Designing a minibinder against a pentapeptide repeat-containing protein

The target was a pentapeptide repeat-containing protein from Cyanophyceae.

Target sequence: MEAKEFLKRYASGARNFSGIELSGASLFNTKLSFINLSFADLSGADLRGGDLFGADLQSTNFRDANLAGVNLSRANLRGAKLYGADLRGANLRNARFVGIFYDPSTQFPDGFCPPAPPA

Starting binder: NSEYSEEEEEEFEEEMEELENNSDLVAGYKEYKRLRREGKLTEEAARQTLQTLRRFLAEDRAAQQQ

Here is the predicted structure of the unmutated complex.
Amino acid sequence: MEAKEFLKRYASGARNFSGIELSGASLFNTKLSFINLSFADLSGADLRGGDLFGADLQSTNFRDANLAGVNLSRANLRGAKLYGADLRGANLRNARFVGIFYDPSTQFPDGFCPPAPPA
Amino acid sequence: NSEYSEEEEEEFEEEMEELENNSDLVAGYKEYKRLRREGKLTEEAARQTLQTLRRFLAEDRAAQQQ
């Protein structure tokens, strides 16, 4: 789905976008509070400066996504794929990170201690 | 629109007043109310959002062991 169509549906009040394909989408500085993007593909997406407060991001693919400065407070990131993702300056207060997948290229906010990766 | 009771929202608002000021949950509830007032949540989305906020409150209370 194209980013413009997605944003139009969101602005009209829809919040359930589970499994949506948004790879490479330009979503810079976008407010997406309470959205359900569980199981979505956001690989390579630009989400810098956005707002994902309270979002359901379970098992979302964020490989190589730019999440710098994103508000992820209260977001559910269980099982999210963060390989190569940039989370510098992101707000992760009260977010859930059980079972996140990441590698040495993943950039976390200063002072954040990610849980140990699965074996 | 009457399928979501204003009474449920009022009850949740009273519970929110028991939280510390500047809680991110209080801020999230204010955002929910704004979106409701502006017509930017379908009825299904509004119901699910309020349920999400109730779950956050329950998690906070469990963490405080009250």
């Amino acid at each position: 789905m194209e980013a413009k169509e997605f944003l139009k549906r969101y602005a009209s009040g829809a919040r359930n976008f589970s499994g949506i394909e948004l790879s490479g989408a330009s979503l810079f500085n976008t407010k997406l509070s309470f959205i359900n993007l569980s199981f979505a593909d956001l690989s390579g997406a630009d989400l810098r400066g956005g707002d994902l407060f309270g979002a359901d991001l379970q098992s979302t693919n964020f490989r190589d996504a730019n999440l710098a400065g994103v508000n992820l407070s209260r977001a559910n990131l269980r099982g999210a794929k963060l390989y190569g993702a940039d989370l510098r300056g992101a707000n992760l207060r009260n977010a859930r990170f059980v079972g996140i997948f990441y590698d040495p290229s993943t950039q976390f906010p200063d002072g954040f201690c990610p849980p140990a990766p699965p074996a | 629109n009457s399928e979501y009771s204003e009474e449920e929202e009022e009850e949740f608002e009273e519970e929110m007043e028991e939280l510390e000021n500047n809680s991110d949950l209080v801020a999230g509830y204010k955002e929910y109310k704004r979106l409701r007032r502006e017509g930017k949540l379908t009825e299904e989305a509004a119901r699910q959002t309020l349920q999400t906020l109730r779950r956050f409150l329950a998690e906070d209370r469990a963490a405080q062991q009250q």

All structures and binding changes here came from a computational model judging predicted interfaces, and none was measured.

The first candidate, Y32->L + L53->G in the binder, was predicted to lower affinity sharply. Binder L53, on helix 3, had rested against target F34, which Y32 on helix 2 just grazed. The variant could not be placed reliably. Glycine removes a hydrophobic side chain and tends to weaken helices, so it was the likelier culprit. The starting design remained the running best.

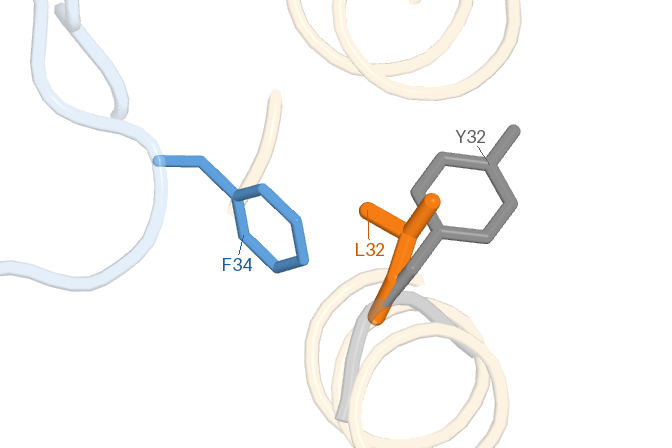
Y32->L near target F34, with the variant laid onto the earlier pose, the old side chain gray, the new one orange and the target's residues blue. The close-ups each come from a single predicted structure, whose polar contacts are dashed; only those that persist from model to model count as bonds in the text.

After K40->V + F56->Y, modelled binding deteriorated badly. The binder's K40 backbone had hydrogen-bonded to target R15, and its F56 ring had lain against target G54 and R74. No convincing pose survived. A tyrosine hydroxyl may not fit there, or branched valine may have distorted the loop.

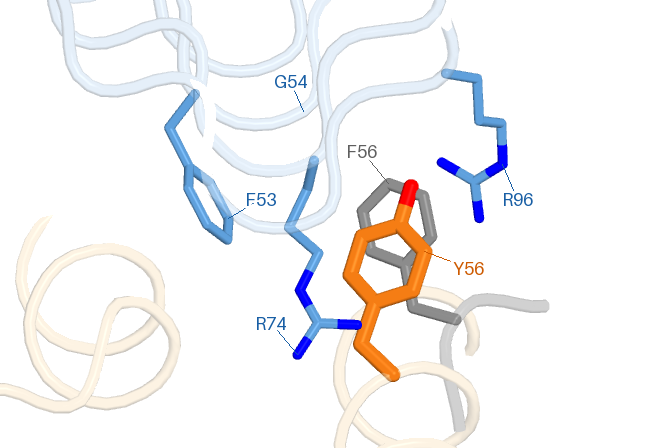
F56->Y among target F53, G54, R74 and R96.

A45->Y + F56->Y also appeared to compromise predicted binding severely. Binder A45, on helix 3, had sat against target R15, where a large ring could plausibly collide. With no dependable pose and F56 changed again, the cause stayed uncertain.

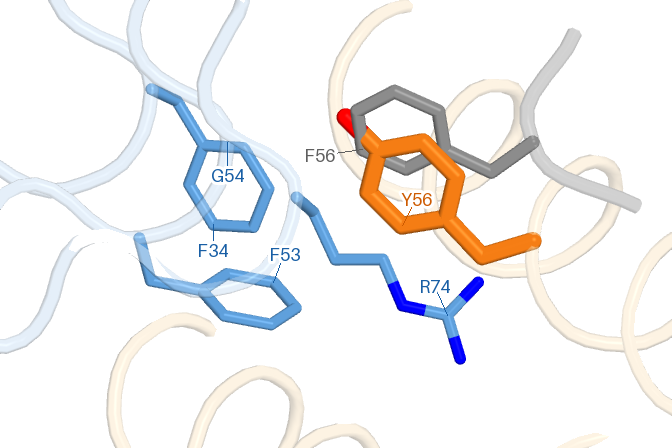
F56->Y with target F34, F53, G54 and R74.

With L41->F + T42->D, the binder was expected to bind better, and this became the running best. In the binder's loop, F41 kept the contact with target R15 and also reached target F34. D42, like the threonine, lay against target G13 with a hydrogen bond between their backbones. The larger ring or an acid near R15 might have helped.

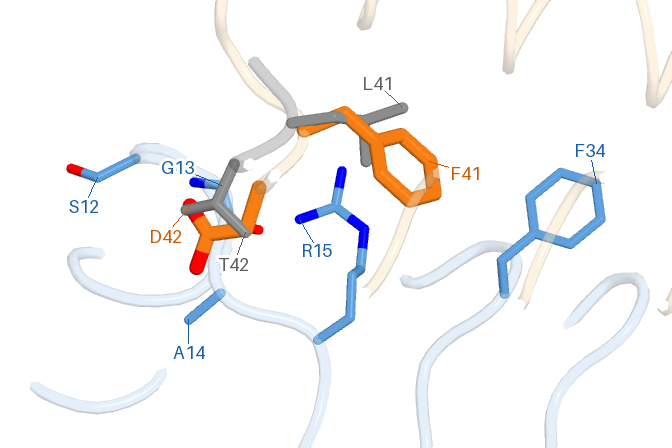
L41->F and T42->D beside target G13, R15 and F34.

Modelling suggested that G39->T + F41->Y cost affinity, so neither edit was kept. Binder G39 had brushed target S12, and threonine now met target A11. However, Y41 held target R15 without reaching F34, binder K40 lost its backbone bond to R15, and D42 no longer nestled against target G13. The loop seemed to have shifted unfavorably.

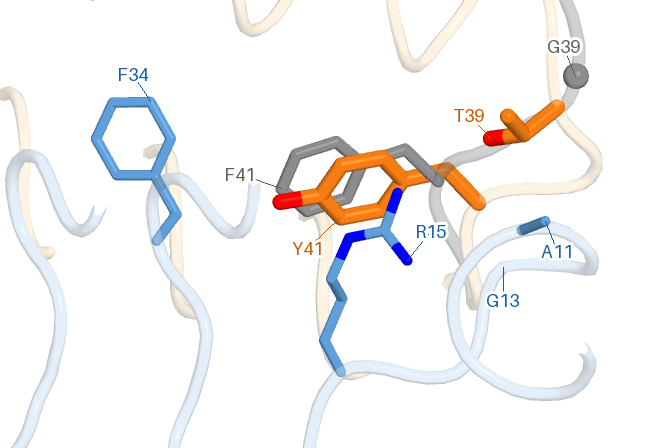
G39->T and F41->Y beside target A11, G13, R15 and F34.

For D24->E + K40->Q + F56->P, the prediction was a steep fall in affinity. Binder D24, on helix 2, had hydrogen-bonded to target S73 and N94 and formed a salt bridge with R74. No credible complex emerged. Glutamate might overshoot that network, but proline both removed the F56 ring and probably disrupted helix 3.

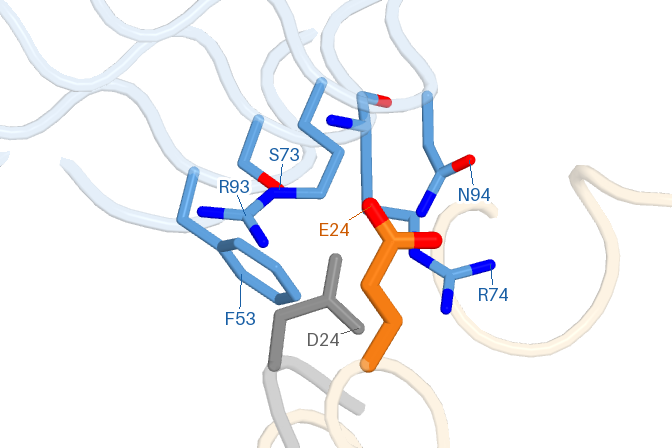
D24->E, overlaid on the earlier pose, near target S73, R74, R93 and N94.

Computed binding deteriorated just as clearly after K40->V + D42->E + F56->T, another large loss. These edits touched both the loop that held target G13 and R15 and the ring covering target G54. Disturbing two patches at once may explain why no reliable pose was found.

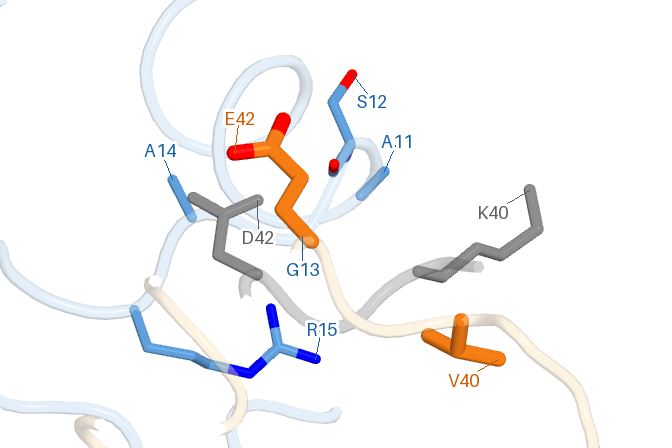
K40->V and D42->E near target G13, A14 and R15.

S23->D + T49->A appeared to boost predicted binding, and both edits joined the running best. Binder S23 had lacked a steady partner, whereas D23 lightly touched target R93, and its neighbor D24 now leaned on that arginine too. On helix 3, alanine preserved threonine's contact with target F34. Added negative charge near R93, a closer fit over F34, or both could account for the gain.

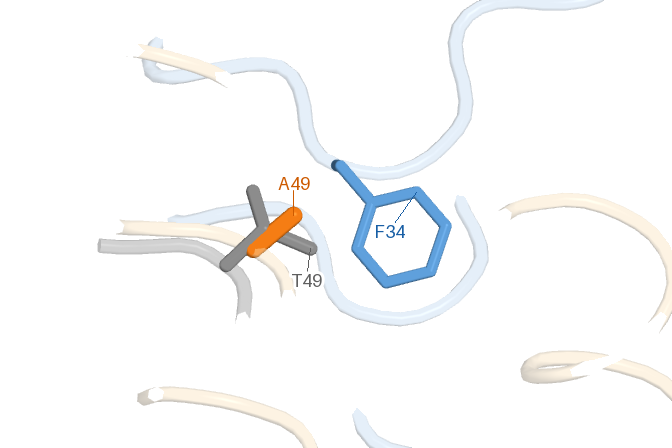
T49->A beside target F34.

Given D42->E + A49->I + E59->D, the binder was expected to bind far worse. E42 kept its hold on target G13 and added A14. I49 still met target F34, but binder F41 no longer did, perhaps through crowding. Shortening binder E59 broke its salt bridge with target R96, suggesting that this acid needed glutamate's reach.

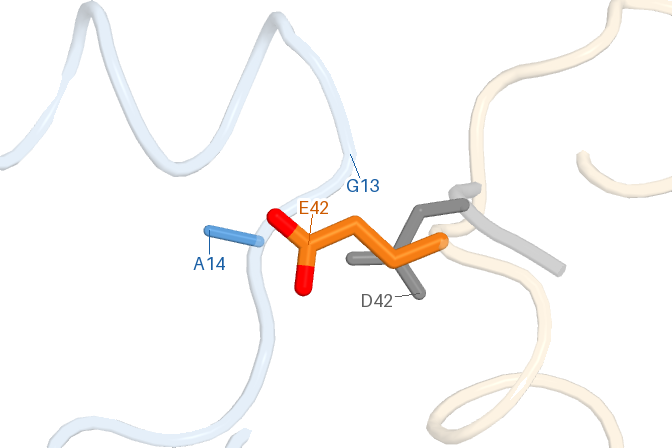
D42->E beside target G13 and A14.

Modelling indicated a large loss of affinity upon E31->N + R34->L + F56->L. Two changes looked helpful: binder N31 turned a glancing contact into a hydrogen bond with target S33, and removing binder R34 relieved a like-charge approach to target K31. L56, though, retained target F53 and R74 while losing G54. A flat ring probably fills the space over that glycine better.

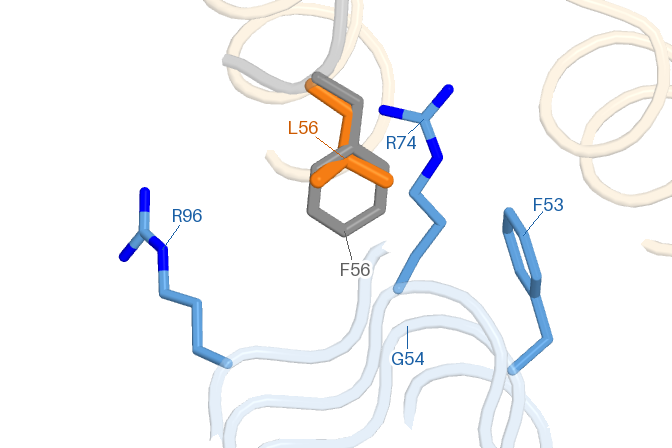
F56->L among target F53, G54, R74 and R96.

With D23->T + K40->Y, affinity was predicted to decrease. Binder Y40 kept the backbone bond to target R15 and gained contact with A11, while T23 still skimmed target R93. The contacts did not explain the loss, although removing a negative charge near R93 might.

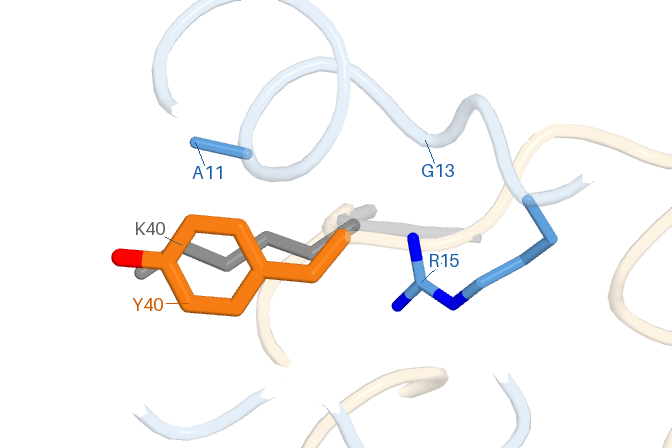
K40->Y near target A11, G13 and R15.

Modelled binding fell heavily after N21->H + E31->K + L53->F. The binder's N21 backbone had bonded to target R93, E31 had grazed target K31 and S33, and L53 had fitted against target F34 and F53. Without a trustworthy pose, repulsion between the lysines and crowding of the rings remained guesses.

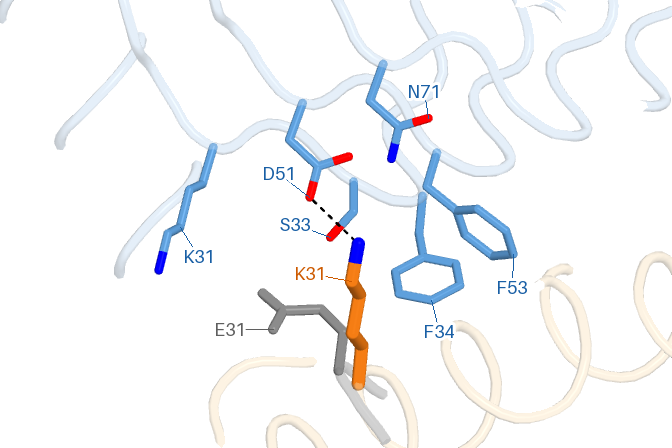
Binder E31->K near target K31, S33, F34 and D51.

F41->Y + L53->K appeared to damage computed binding greatly, leaving no well-defined complex. Binder F41 had touched target R15 and F34, and tyrosine there had already featured in one loss. Lysine at 53 would also bring a charge against target F34 and F53, probably a poor substitute for leucine.

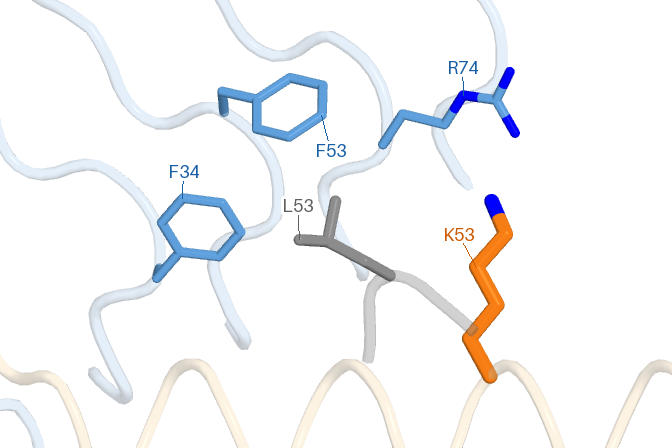
Binder L53->K, superposed on the earlier pose, with target F34, F53 and R74.

Carrying D23->L + F56->I, the binder was expected to bind much more weakly. L23 lost touch with target R93, as did the binder's N21 backbone bond and D24 packing. I56 kept target R74 but gave up F53 and G54. Both the polar and the aromatic patch had thinned, and either could have been responsible.

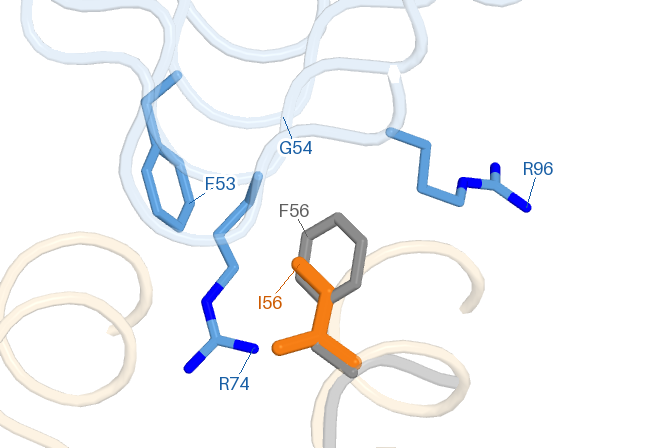
F56->I among target F53, G54, R74 and R96.

Modelling suggested that K40->Y + E59->W + D60->E lost a great deal of affinity. Binder E59 and D60 had formed salt bridges from helix 3 to target R96 and R74, respectively. Removing one acid and lengthening the other may have undone that pairing, but the pose was too uncertain to tell.

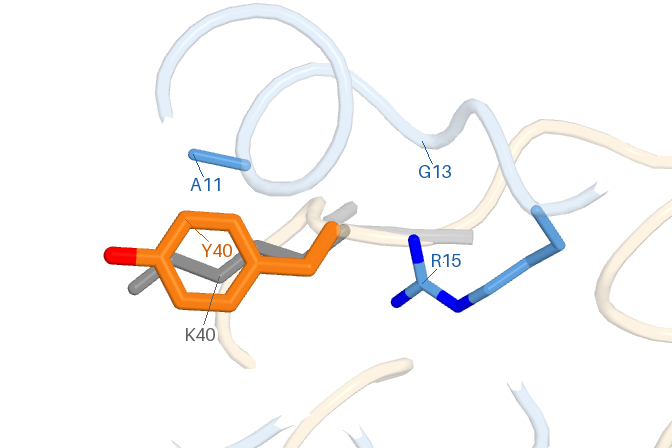
K40->Y with target A11, G13 and R15.

For D23->E + L25->M + A49->I, a large decrease in affinity was predicted. Binder M25 settled against target F53 and R74, where leucine had only brushed R74, and I49 still contacted target F34. Yet E23 had no steady partner, the binder's N21 and K40 backbone bonds disappeared, and Y32 stopped packing against F34. Such scattered losses suggested that added bulk had changed how the binder sat.

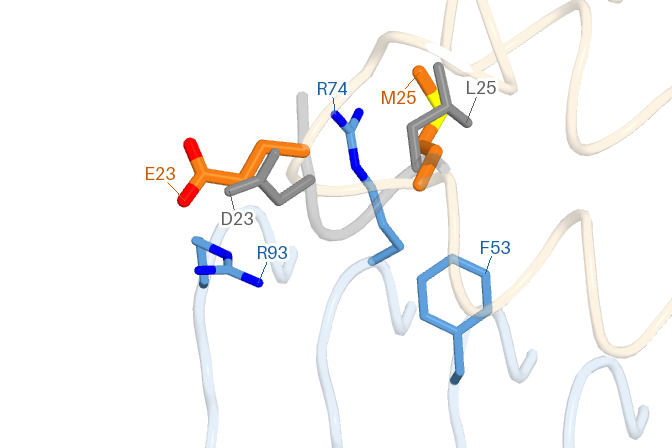
D23->E and L25->M near target F53, R74 and R93.

Computed binding worsened drastically after D24->Q + G28->W + E59->R, with no reliable placement. These edits removed the acids paired with target R74 and R96 and put a positive charge by the latter. Binder G28 had lain close to target F34 and F53, probably leaving little room for tryptophan.

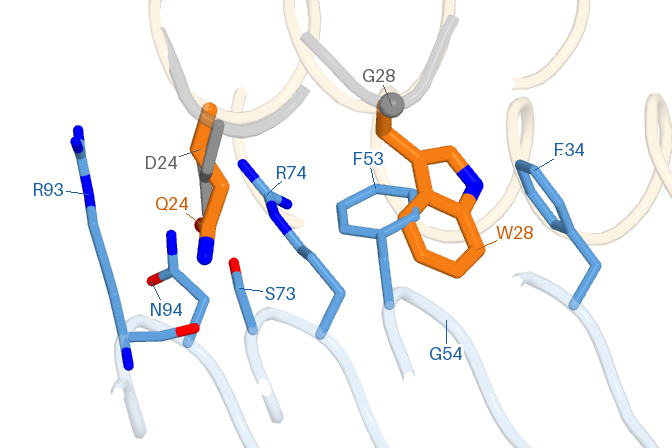
D24->Q and G28->W, laid onto the earlier pose, with target F34, F53, S73, R74 and N94.

E17->A + N22->S + F41->L appeared to improve predicted binding and became the running best. Binder position 17, on helix 1, had no steady target contact before or after, and position 22 only grazed target R93 either way. The restored L41 kept target R15 but let go of F34. These contacts did not explain the gain, though the ring at 41 was evidently dispensable in this setting.

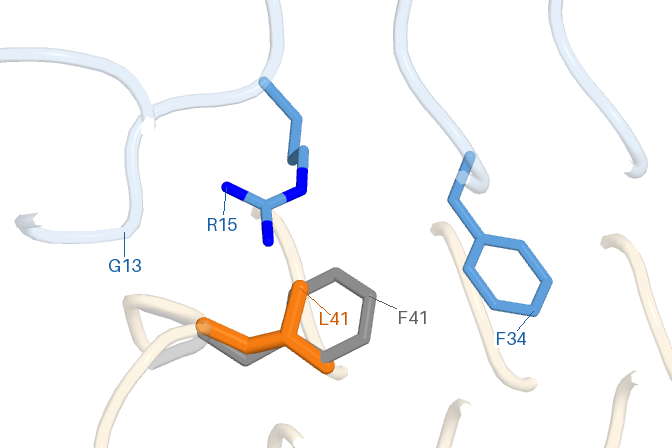
F41->L beside target G13, R15 and F34.

That candidate was the best overall, with a confidently modelled interface and far better predicted binding than the start. Its net edits were E17->A + N22->S + S23->D + T42->D + T49->A.

Final binder: NSEYSEEEEEEFEEEMAELENSDDLVAGYKEYKRLRREGKLDEEAARQALQTLRRFLAEDRAAQQQ

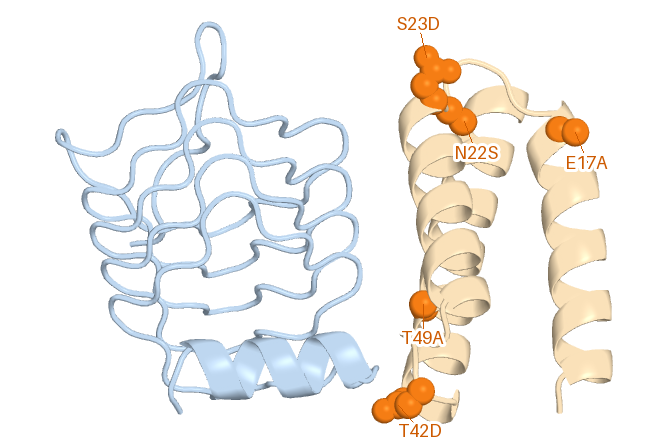
The final complex, with the target pale blue, the binder pale orange and side chains that differ from the start as orange spheres.

No edit was tested alone, so the preferences at single positions are inferences. The predictions favored a close hydrophobic fit over target F34, F53 and G54, supplied by binder Y32, a small A49, an aliphatic L53 and the F56 ring. Around it they favored acids facing the target's arginines: binder D24 paired with R74 and R93 while hydrogen-bonding to S73 and N94, E59 paired with R96, and D60 with R74. Binder D23 and the N21 backbone also lay by target R93. At target G13 and R15, they favored backbone bonds from binder D42 and K40, supported by leucine or phenylalanine at 41 and a small A45.

The predictions went against candidates that replaced binder F56 or L53, added bulk at 28, 45 or 49, put tyrosine at 41, or changed the length or charge of the interface acids. A new contact was a poor guide when established ones were lost alongside it.